Researcher: The starting design is a nanobody against a Post-SET domain-containing protein from Chlamydomonas.

The target sequence is MIQNFGASEVLAQPNYLTMQTGPDSHIVLEPAYLLNINHSCAPNTFWNTATMQFEALEEVAAGAELTFFYPSTEWDMETPFDCRCGAAACLGRIAGAKHLCDQQFARYRFNQHILDARARAQAM

The binder starts as EVQLQASGGGLVQPGGSLRLSCAASGIDFSDAAFSWYRQAPGKQREVVATINYLGVTIYQDSVEGRFTISRDMAKNTVYLQMNSLKPEDTAVYFCNAIDFSRANKEYWGQGTQVTVSS

In silico complex, binder last:
């Protein structure tokens, strides 16, 4: 399953309603119910900011909560939190891809702006 | 069905080399990350090396410069070349895969014993 998402606003800086889509690009998701999709360290969706589409990974049962891996779009989160997703390999603290160690980073798929940001950070 | 089959372990003297192989089926290398883990008696299983879907490699500090992870996408096989082996490398080695197309489901192969002993 693949579904489109859009932006009701595009901002240069993040706020509590935004998802990062590029190095200086943050969007308020449309339709608005998408703002309620939670983080999981074992996500059942992947969000592609280049195509503005998200896809279900594996079959998701009717009524099951949709989740995605927030660091796959967020480089340095303004509001980090302690994850309680219950996954066996749960990362614990979720603060964006900047804060992942190499082993954690290698275990996930990321959007291009995150790959670029990490490459720049490692070159310094 | 995803299957991972590790082989290539053995007994070797310190300073020696071994190459481990992990034959993988049922998984697309472009949508997966592969790792080698090891577990010594009485210790927790630890990651040794990872190769992700982009071919980027990451190593535990204690093995960097001595071990090399690689993959042959045509043969669906992941390798661990282990050089300059030390007694502390003695462990059962496991191949692991994360399938990003299946909600990061994790798969484990059976272990292969590596023993480094004088």
């Amino acid at each position: 399953m693949i579904q489109n998402f859009g932006a009701s606003e595009v901002l240069a800086q993040p706020n509590y309603l935004t998802m990062q889509t590029g190095p200086d690009s943050h969007i308020v998701l449309e339709p608005a119910y998408l703002l309620n999709i939670n983080h999981s360290c074992a996500p059942n969706t992947f969000w592609n900011t280049a195509t503005m589409q998200f896809e279900a990974l594996e079959e998701v049962a009717a009524g099951a909560e949709l989740t995605f891996f927030y660091p796959s779009t967020e480089w340095d989160m303004e509001t980090p939190f302690d994850c309680r997703c219950g996954a066996a390999a749960c990362l614990g603290r979720i603060a964006g891809a900047k804060h992942l160690c190499d082993q954690q980073f290698a275990r996930y798929r990321f959007n291009q702006h995150i790959l670029d940001a990490r490459a720049r950070a490692q070159a310094m | 069905e995803v299957q991972l089959q590790a082989s290539g372990g053995g007994l070797v003297q310190p300073g020696g080399s071994l190459r481990l192989s992990c034959a993988a089926s049922g998984i697309d290398f472009s949508d997966a990350a592969f790792s080698w883990y090891r577990q010594a008696p009485g210790k927790q299983r630890e990651v040794v090396a990872t190769i992700n879907y982009l071919g980027v490699t990451i190593y535990q500090d204690s093995v960097e410069g001595r071990f090399t992870i690689s993959r042959d996408m045509a043969k669906n096989t992941v390798y661990l070349q282990m050089n300059s082996l030390k007694p502390e490398d003695t462990a059962v080695y496991f191949c692991n895969a994360i399938d990003f197309s299946r909600a990061n489901k994790e798969y484990w192969g059976q272990g292969t014993q590596v023993t480094v002993s004088s």

How does it sit?

Modeller: All structures and outcomes here are computed predictions, with nothing measured in a lab. Numbering runs sequentially along each chain, without an antibody scheme.

The binder gathers around the target's Arg107, Tyr108 and Arg109. Its CDR3 lays Phe100 against all three, while Ile98, Asn104, Glu106 and framework Tyr37 also meet Arg107. CDR1 Asp31 forms a salt bridge with Arg109. In CDR2, Tyr53 rests on Arg109 and hydrogen-bonds to the target's Phe110 backbone, while Thr50, Leu54 and Ile58 cover nearby helical residues.

Researcher: The binder's Ser101, in CDR3, only brushes target Leu57 and Glu58. Is S101R predicted to strengthen its hold?

Modeller: Yes, greatly, and this variant becomes the template. Arg101 forms a salt bridge with target Glu55, which the short serine did not reach. That probably outweighs having a positive charge near the target's Arg109.

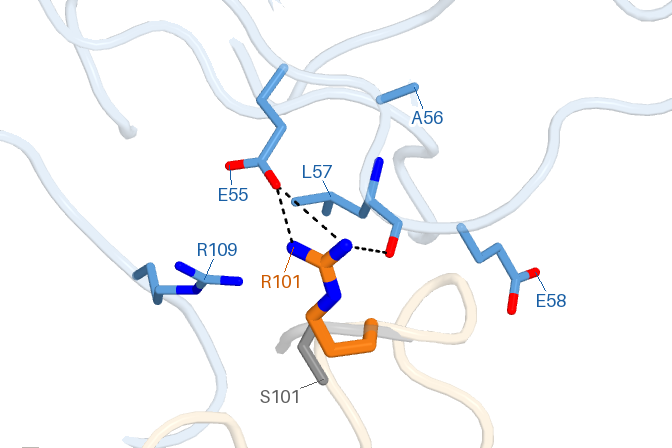
S101R beside target Glu55, Leu57, Glu58 and Arg109, with the old side chain gray, the new one orange and target residues blue. Here and below, any dashes link polar atoms that lie close in one sampled model; the text counts only contacts that most of the models share.

Researcher: Next along CDR3, Arg102 grazes target Glu58. Is R102Y predicted to improve on the template?

Modeller: No, it is a large step backward, with no reliable pose. So light a contact hardly explains that, though a positive charge may help near the acidic Glu58.

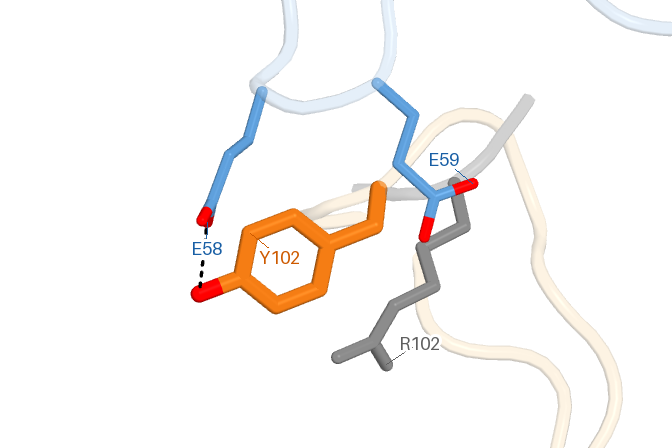
R102Y with target Glu58 and Glu59.

Researcher: I58L+R102D changes that arginine along with CDR2 Ile58, which lies against target Asp102 and Gln103. Is affinity expected to increase?

Modeller: No, a steep decrease is expected, and the binder cannot be placed confidently. Aspartate could repel target Glu58, and leucine branches differently from isoleucine, but their effects cannot be separated.

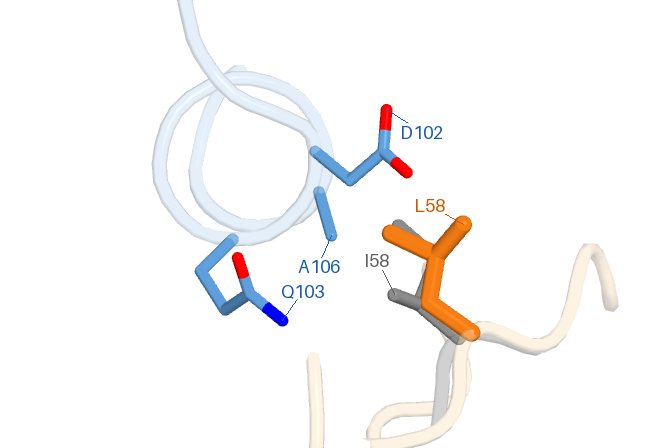
I58L with target Asp102, Gln103 and Ala106.

Researcher: CDR2 Asn52 rests on target Ala106. Does N52Y+R102K, which also replaces the arginine near target Glu58, impair predicted binding?

Modeller: No, it is about preserved, and the template stays. The pose shifts: Tyr52 packs against target Phe105, Phe110 and Leu115 and hydrogen-bonds to the Phe105 backbone, while Lys102 skims target Leu57. The binder gains packing elsewhere but loses Asp31's salt bridge and the hydrogen bonds from Tyr37 and Thr50. Gains and losses appear to cancel.

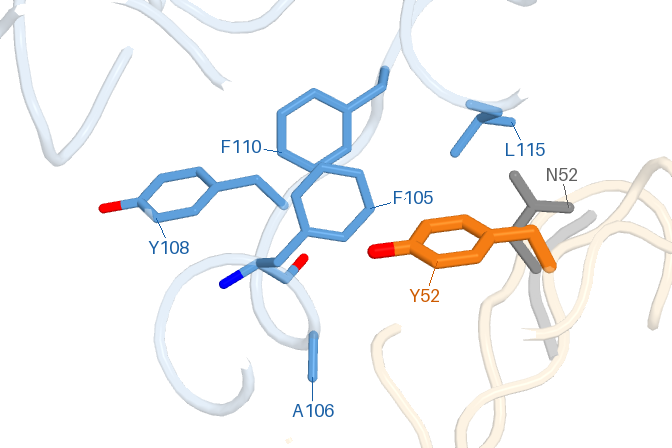
N52Y with target Phe105, Phe110 and Leu115, the old binder laid onto the new pose.

Researcher: The binder's Asp31 pairs with target Arg109. How should D31L rank against the template?

Modeller: Far below it in the predictions, with no dependable pose. Leucine is similar in size but offers arginine neither a charge nor a hydrogen bond, so the salt bridge looks important.

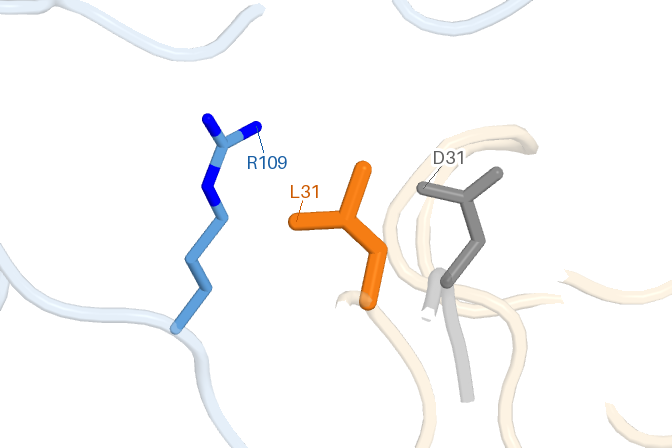
D31L next to target Arg109.

Researcher: The binder's Ile58 contacts target Asp102 and Gln103, and its Ile98 lies on target Arg107. What does I58K+I98Y do to predicted affinity?

Modeller: It reduces it sharply, leaving the pose uncertain. Lysine might have paired with Asp102, but nothing shows such a gain. Tyrosine may be too bulky beside Arg107, though either substitution could be responsible.

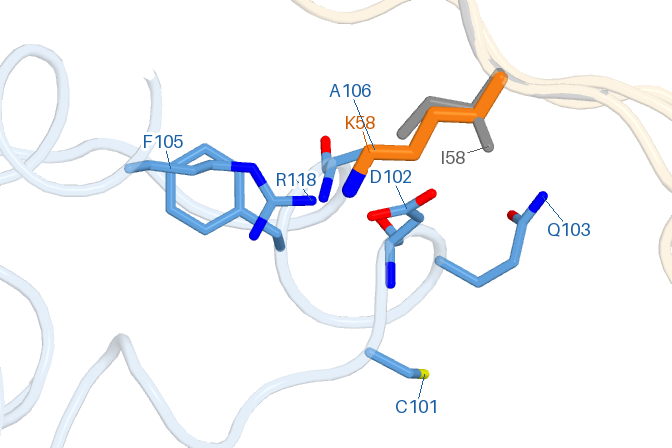
I58K with target Asp102, Gln103 and Ala106, the variant laid onto the earlier design's pose.

Researcher: CDR2 Tyr59 hardly reaches target Gln103, and CDR3 Glu106 has a salt bridge to target Arg107. Does Y59I+E106D strengthen the modelled hold?

Modeller: Yes, and both substitutions join the template. Asp106 keeps the salt bridge with a shorter side chain, Ile59 has no stable target contact, and the binder's Tyr37 loses its hydrogen bond to Arg107. Those contacts don't explain the gain, and neither substitution can take the credit alone.

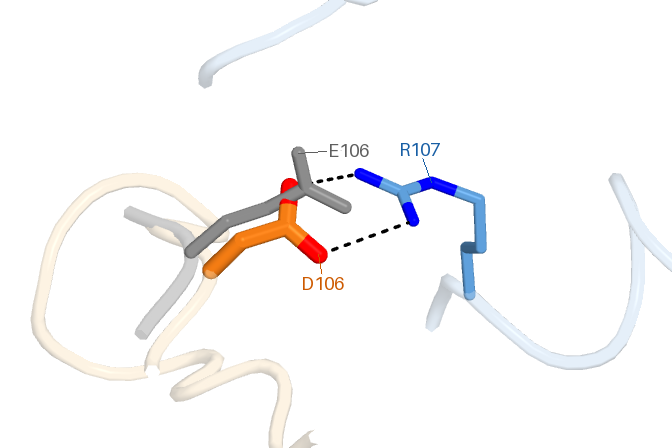
E106D beside target Arg107.

Researcher: The binder's Ile58 now packs against target Asp102. Is I58E predicted to be an improvement?

Modeller: No, a step backward. The glutamate still touches Asp102, but that brings two negative charges together. Repulsion may also explain why the binder's Thr50 loses its hydrogen bond to target Gln103, and its Leu54 leaves target Leu115.

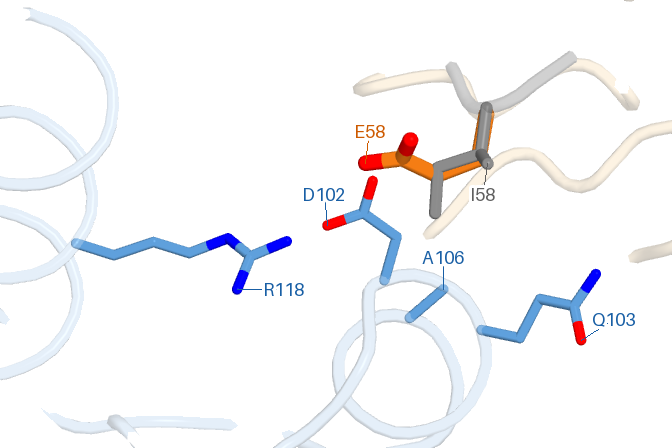
I58E with target Asp102, Gln103 and Ala106.

Researcher: CDR3 Asn104 hydrogen-bonds to the backbone of target Arg107 and leans on Tyr108. Is N104G expected to increase affinity?

Modeller: No, a large decrease is expected, and no convincing pose emerges. Glycine has no side chain to make those contacts, and its flexibility may loosen the loop.

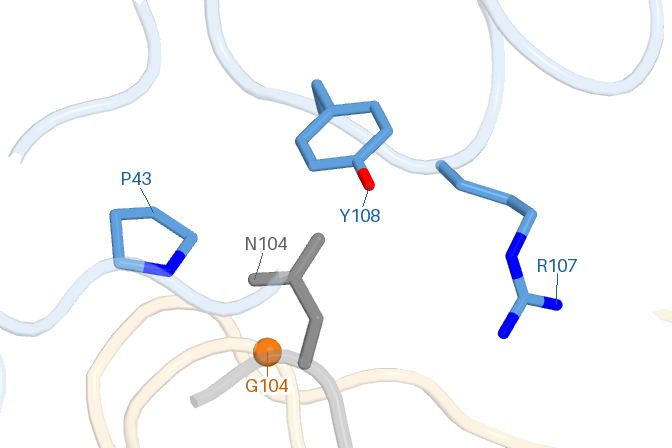
N104G with target Pro43, Arg107 and Tyr108.

Researcher: Back at the binder's Asp31 and its salt bridge to target Arg109, is predicted binding impaired by D31Q?

Modeller: Yes, impaired. Gln31 still hydrogen-bonds to Arg109 and packs against it, but the binder's Ala103 loses contact with target Ala42. A neutral polar group seems only a partial replacement for the charge, although it keeps a pose where leucine did not.

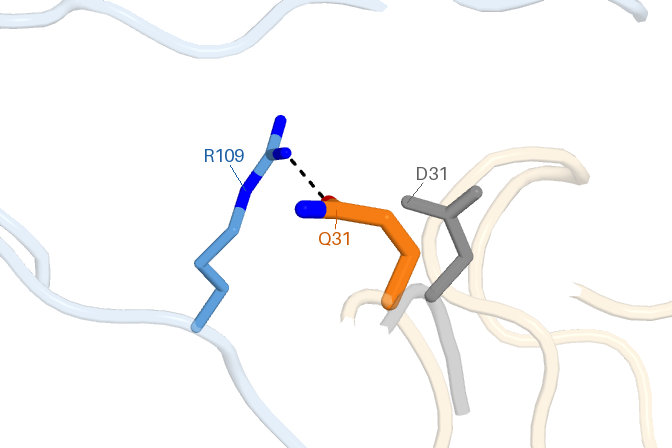
D31Q next to target Arg109.

Researcher: The binder's Ile98 packs on target Arg107. Where does I98E rank?

Modeller: It is predicted far below the template, without a trustworthy pose. An acid near arginine sounds attractive, but the binder's Asp106 already pairs with Arg107. This position probably needs nonpolar packing, and partly burying a charge would be costly.

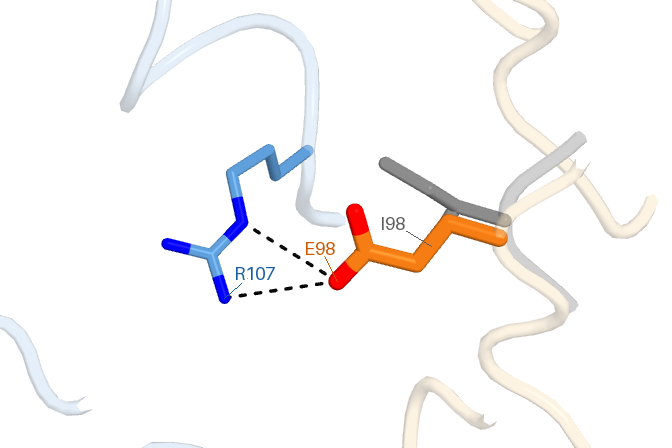
I98E beside target Arg107.

Researcher: What does N52S do to expected affinity, given that the binder's Asn52 rests on target Ala106?

Modeller: It leaves it about the same, so the template keeps asparagine. Serine makes the same contact with Ala106, suggesting that the amide is not essential.

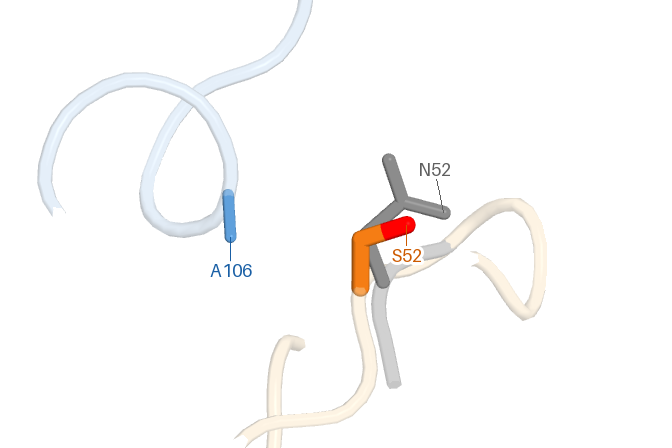
N52S against target Ala106.

Researcher: The binder's Arg101 bridges to target Glu55, and also packs on Leu57 and hydrogen-bonds to its backbone. Its Ala103 touches target Ala42. Is R101Y+A103I predicted to strengthen binding?

Modeller: No, it gets much weaker, with no settled pose. Tyrosine cannot keep the salt bridge, and isoleucine may crowd Ala42. Both are plausible causes.

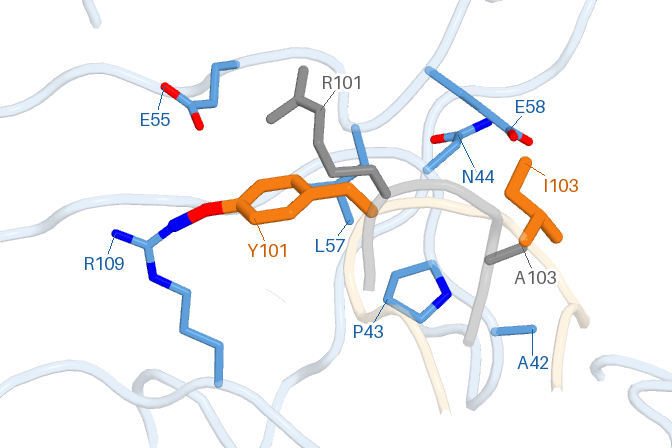
R101Y+A103I with target Ala42, Glu55, Leu57 and Arg109.

Researcher: Is A103F alone, replacing the binder's small contact with target Ala42, predicted to be an improvement?

Modeller: No, it falls behind the template. The ring lies against target Asn44 and Glu58 instead. It seems too large for the alanine's place, and those polar residues are probably poor partners for it.

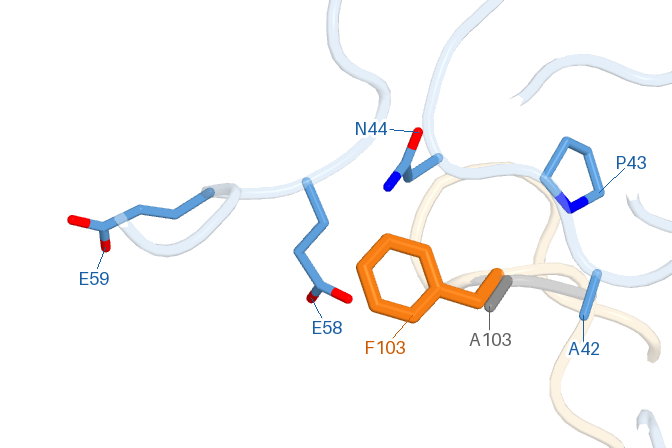
A103F with target Ala42, Asn44 and Glu58.

Researcher: D31N+I58T alters the binder's salt bridge to target Arg109 and its packing on target Asp102. Is higher affinity expected?

Modeller: No, a large drop is expected, and the binder's placement becomes uncertain. Asparagine removes the charge, as the other substitutions of Asp31 did, while threonine offers less nonpolar surface than isoleucine. Their shares of the loss are unknown.

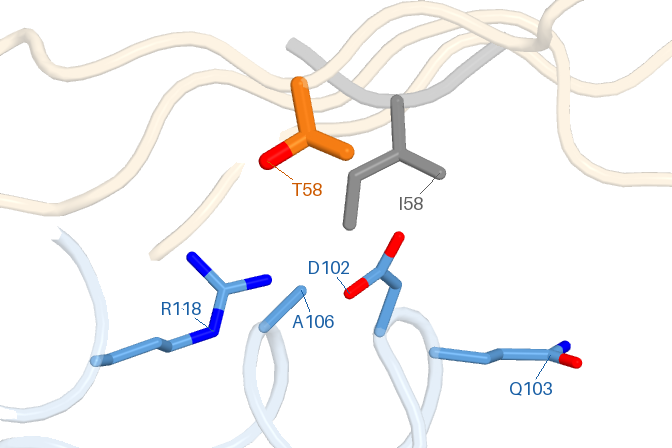
I58T with target Asp102, Gln103 and Ala106.

Researcher: Does I98V, at the binder's isoleucine lying on target Arg107, impair modelled binding?

Modeller: Not at all; it is enhanced, and valine enters the template. Val98 still packs on Arg107, so no new contact explains the gain. With one carbon fewer, it may fit more comfortably while staying nonpolar, which agrees with the poor results for glutamate and the tyrosine-containing variant.

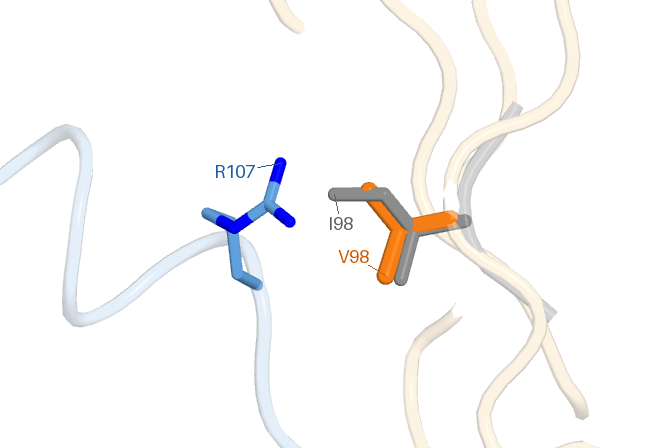
I98V beside target Arg107.

Researcher: The binder's Ala103 touches target Ala42, and its Asn104 engages target Tyr108 and the Arg107 backbone. How does A103F+N104Q rank?

Modeller: Far below the template, by prediction. Phe103 again meets target Asn44 and Glu58, while Gln104 keeps asparagine's contacts and adds target Ala42. A103F alone cost less, so the longer glutamine may strain the loop, though that comparison involves an earlier template.

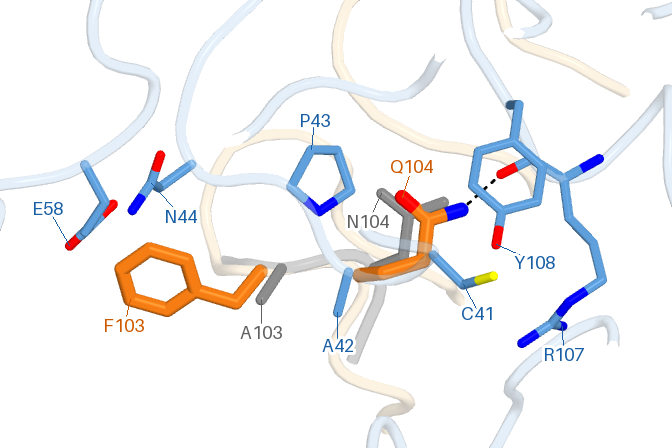
A103F+N104Q with target Ala42, Asn44, Glu58, Arg107 and Tyr108.

Researcher: The binder's Phe100 lies across target Arg107, Tyr108 and Arg109. What does F100Q do to predicted affinity?

Modeller: It reduces it heavily, and no credible pose remains. A flat aromatic ring suits arginine and tyrosine neighbours, and a flexible, polar glutamine probably cannot supply that broad surface.

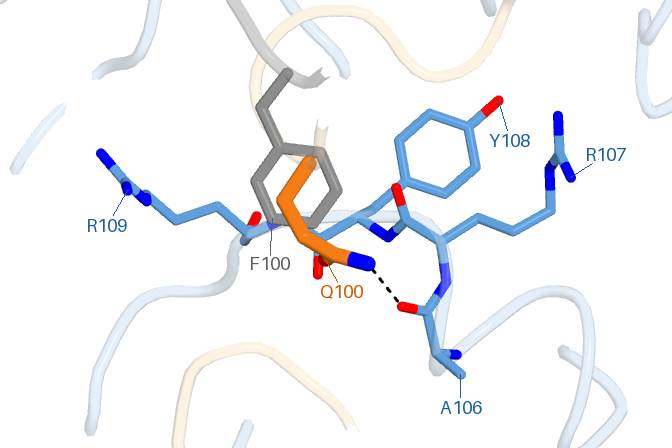
F100Q with target Arg107, Tyr108 and Arg109.

Researcher: Which design comes out best overall?

Modeller: The one carrying Y59I+I98V+S101R+E106D. It is predicted to bind far better than the start, with a confidently modelled interface.

Its sequence is EVQLQASGGGLVQPGGSLRLSCAASGIDFSDAAFSWYRQAPGKQREVVATINYLGVTIIQDSVEGRFTISRDMAKNTVYLQMNSLKPEDTAVYFCNAVDFRRANKDYWGQGTQVTVSS

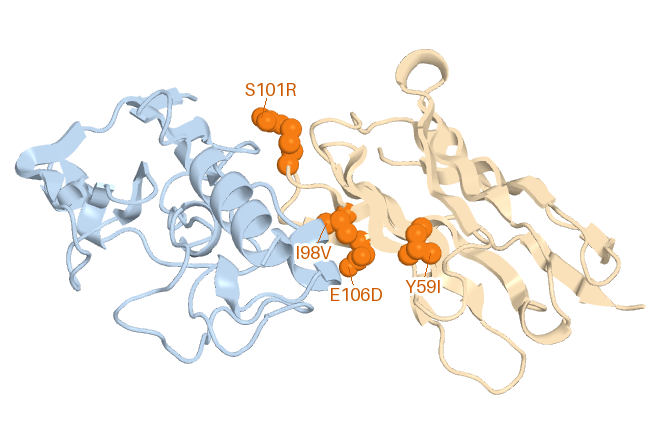
The whole final complex, with the target pale blue, the binder pale orange and side chains that differ from the start as orange spheres.

Researcher: What does this target want from a binder?

Modeller: The predictions favor a binder built around the target's Arg107 to Arg109 stretch. It has an acid facing each arginine, Asp31 for Arg109 and Asp106 for Arg107, with aromatic Phe100 across the stretch. Compact, nonpolar Val98 lies on Arg107, and Asn104 bonds to that arginine's backbone. The target's acidic edge favors positive charge: Arg101 reaching Glu55, and probably a basic residue at binder position 102.

The predictions also favor keeping binder position 103 small and Ile58 against target Asp102, while binder position 52 tolerates serine. They argue against neutralizing Asp31, placing acids at binder positions 58 or 98, and giving up the Phe100 ring or the Asn104 side chain.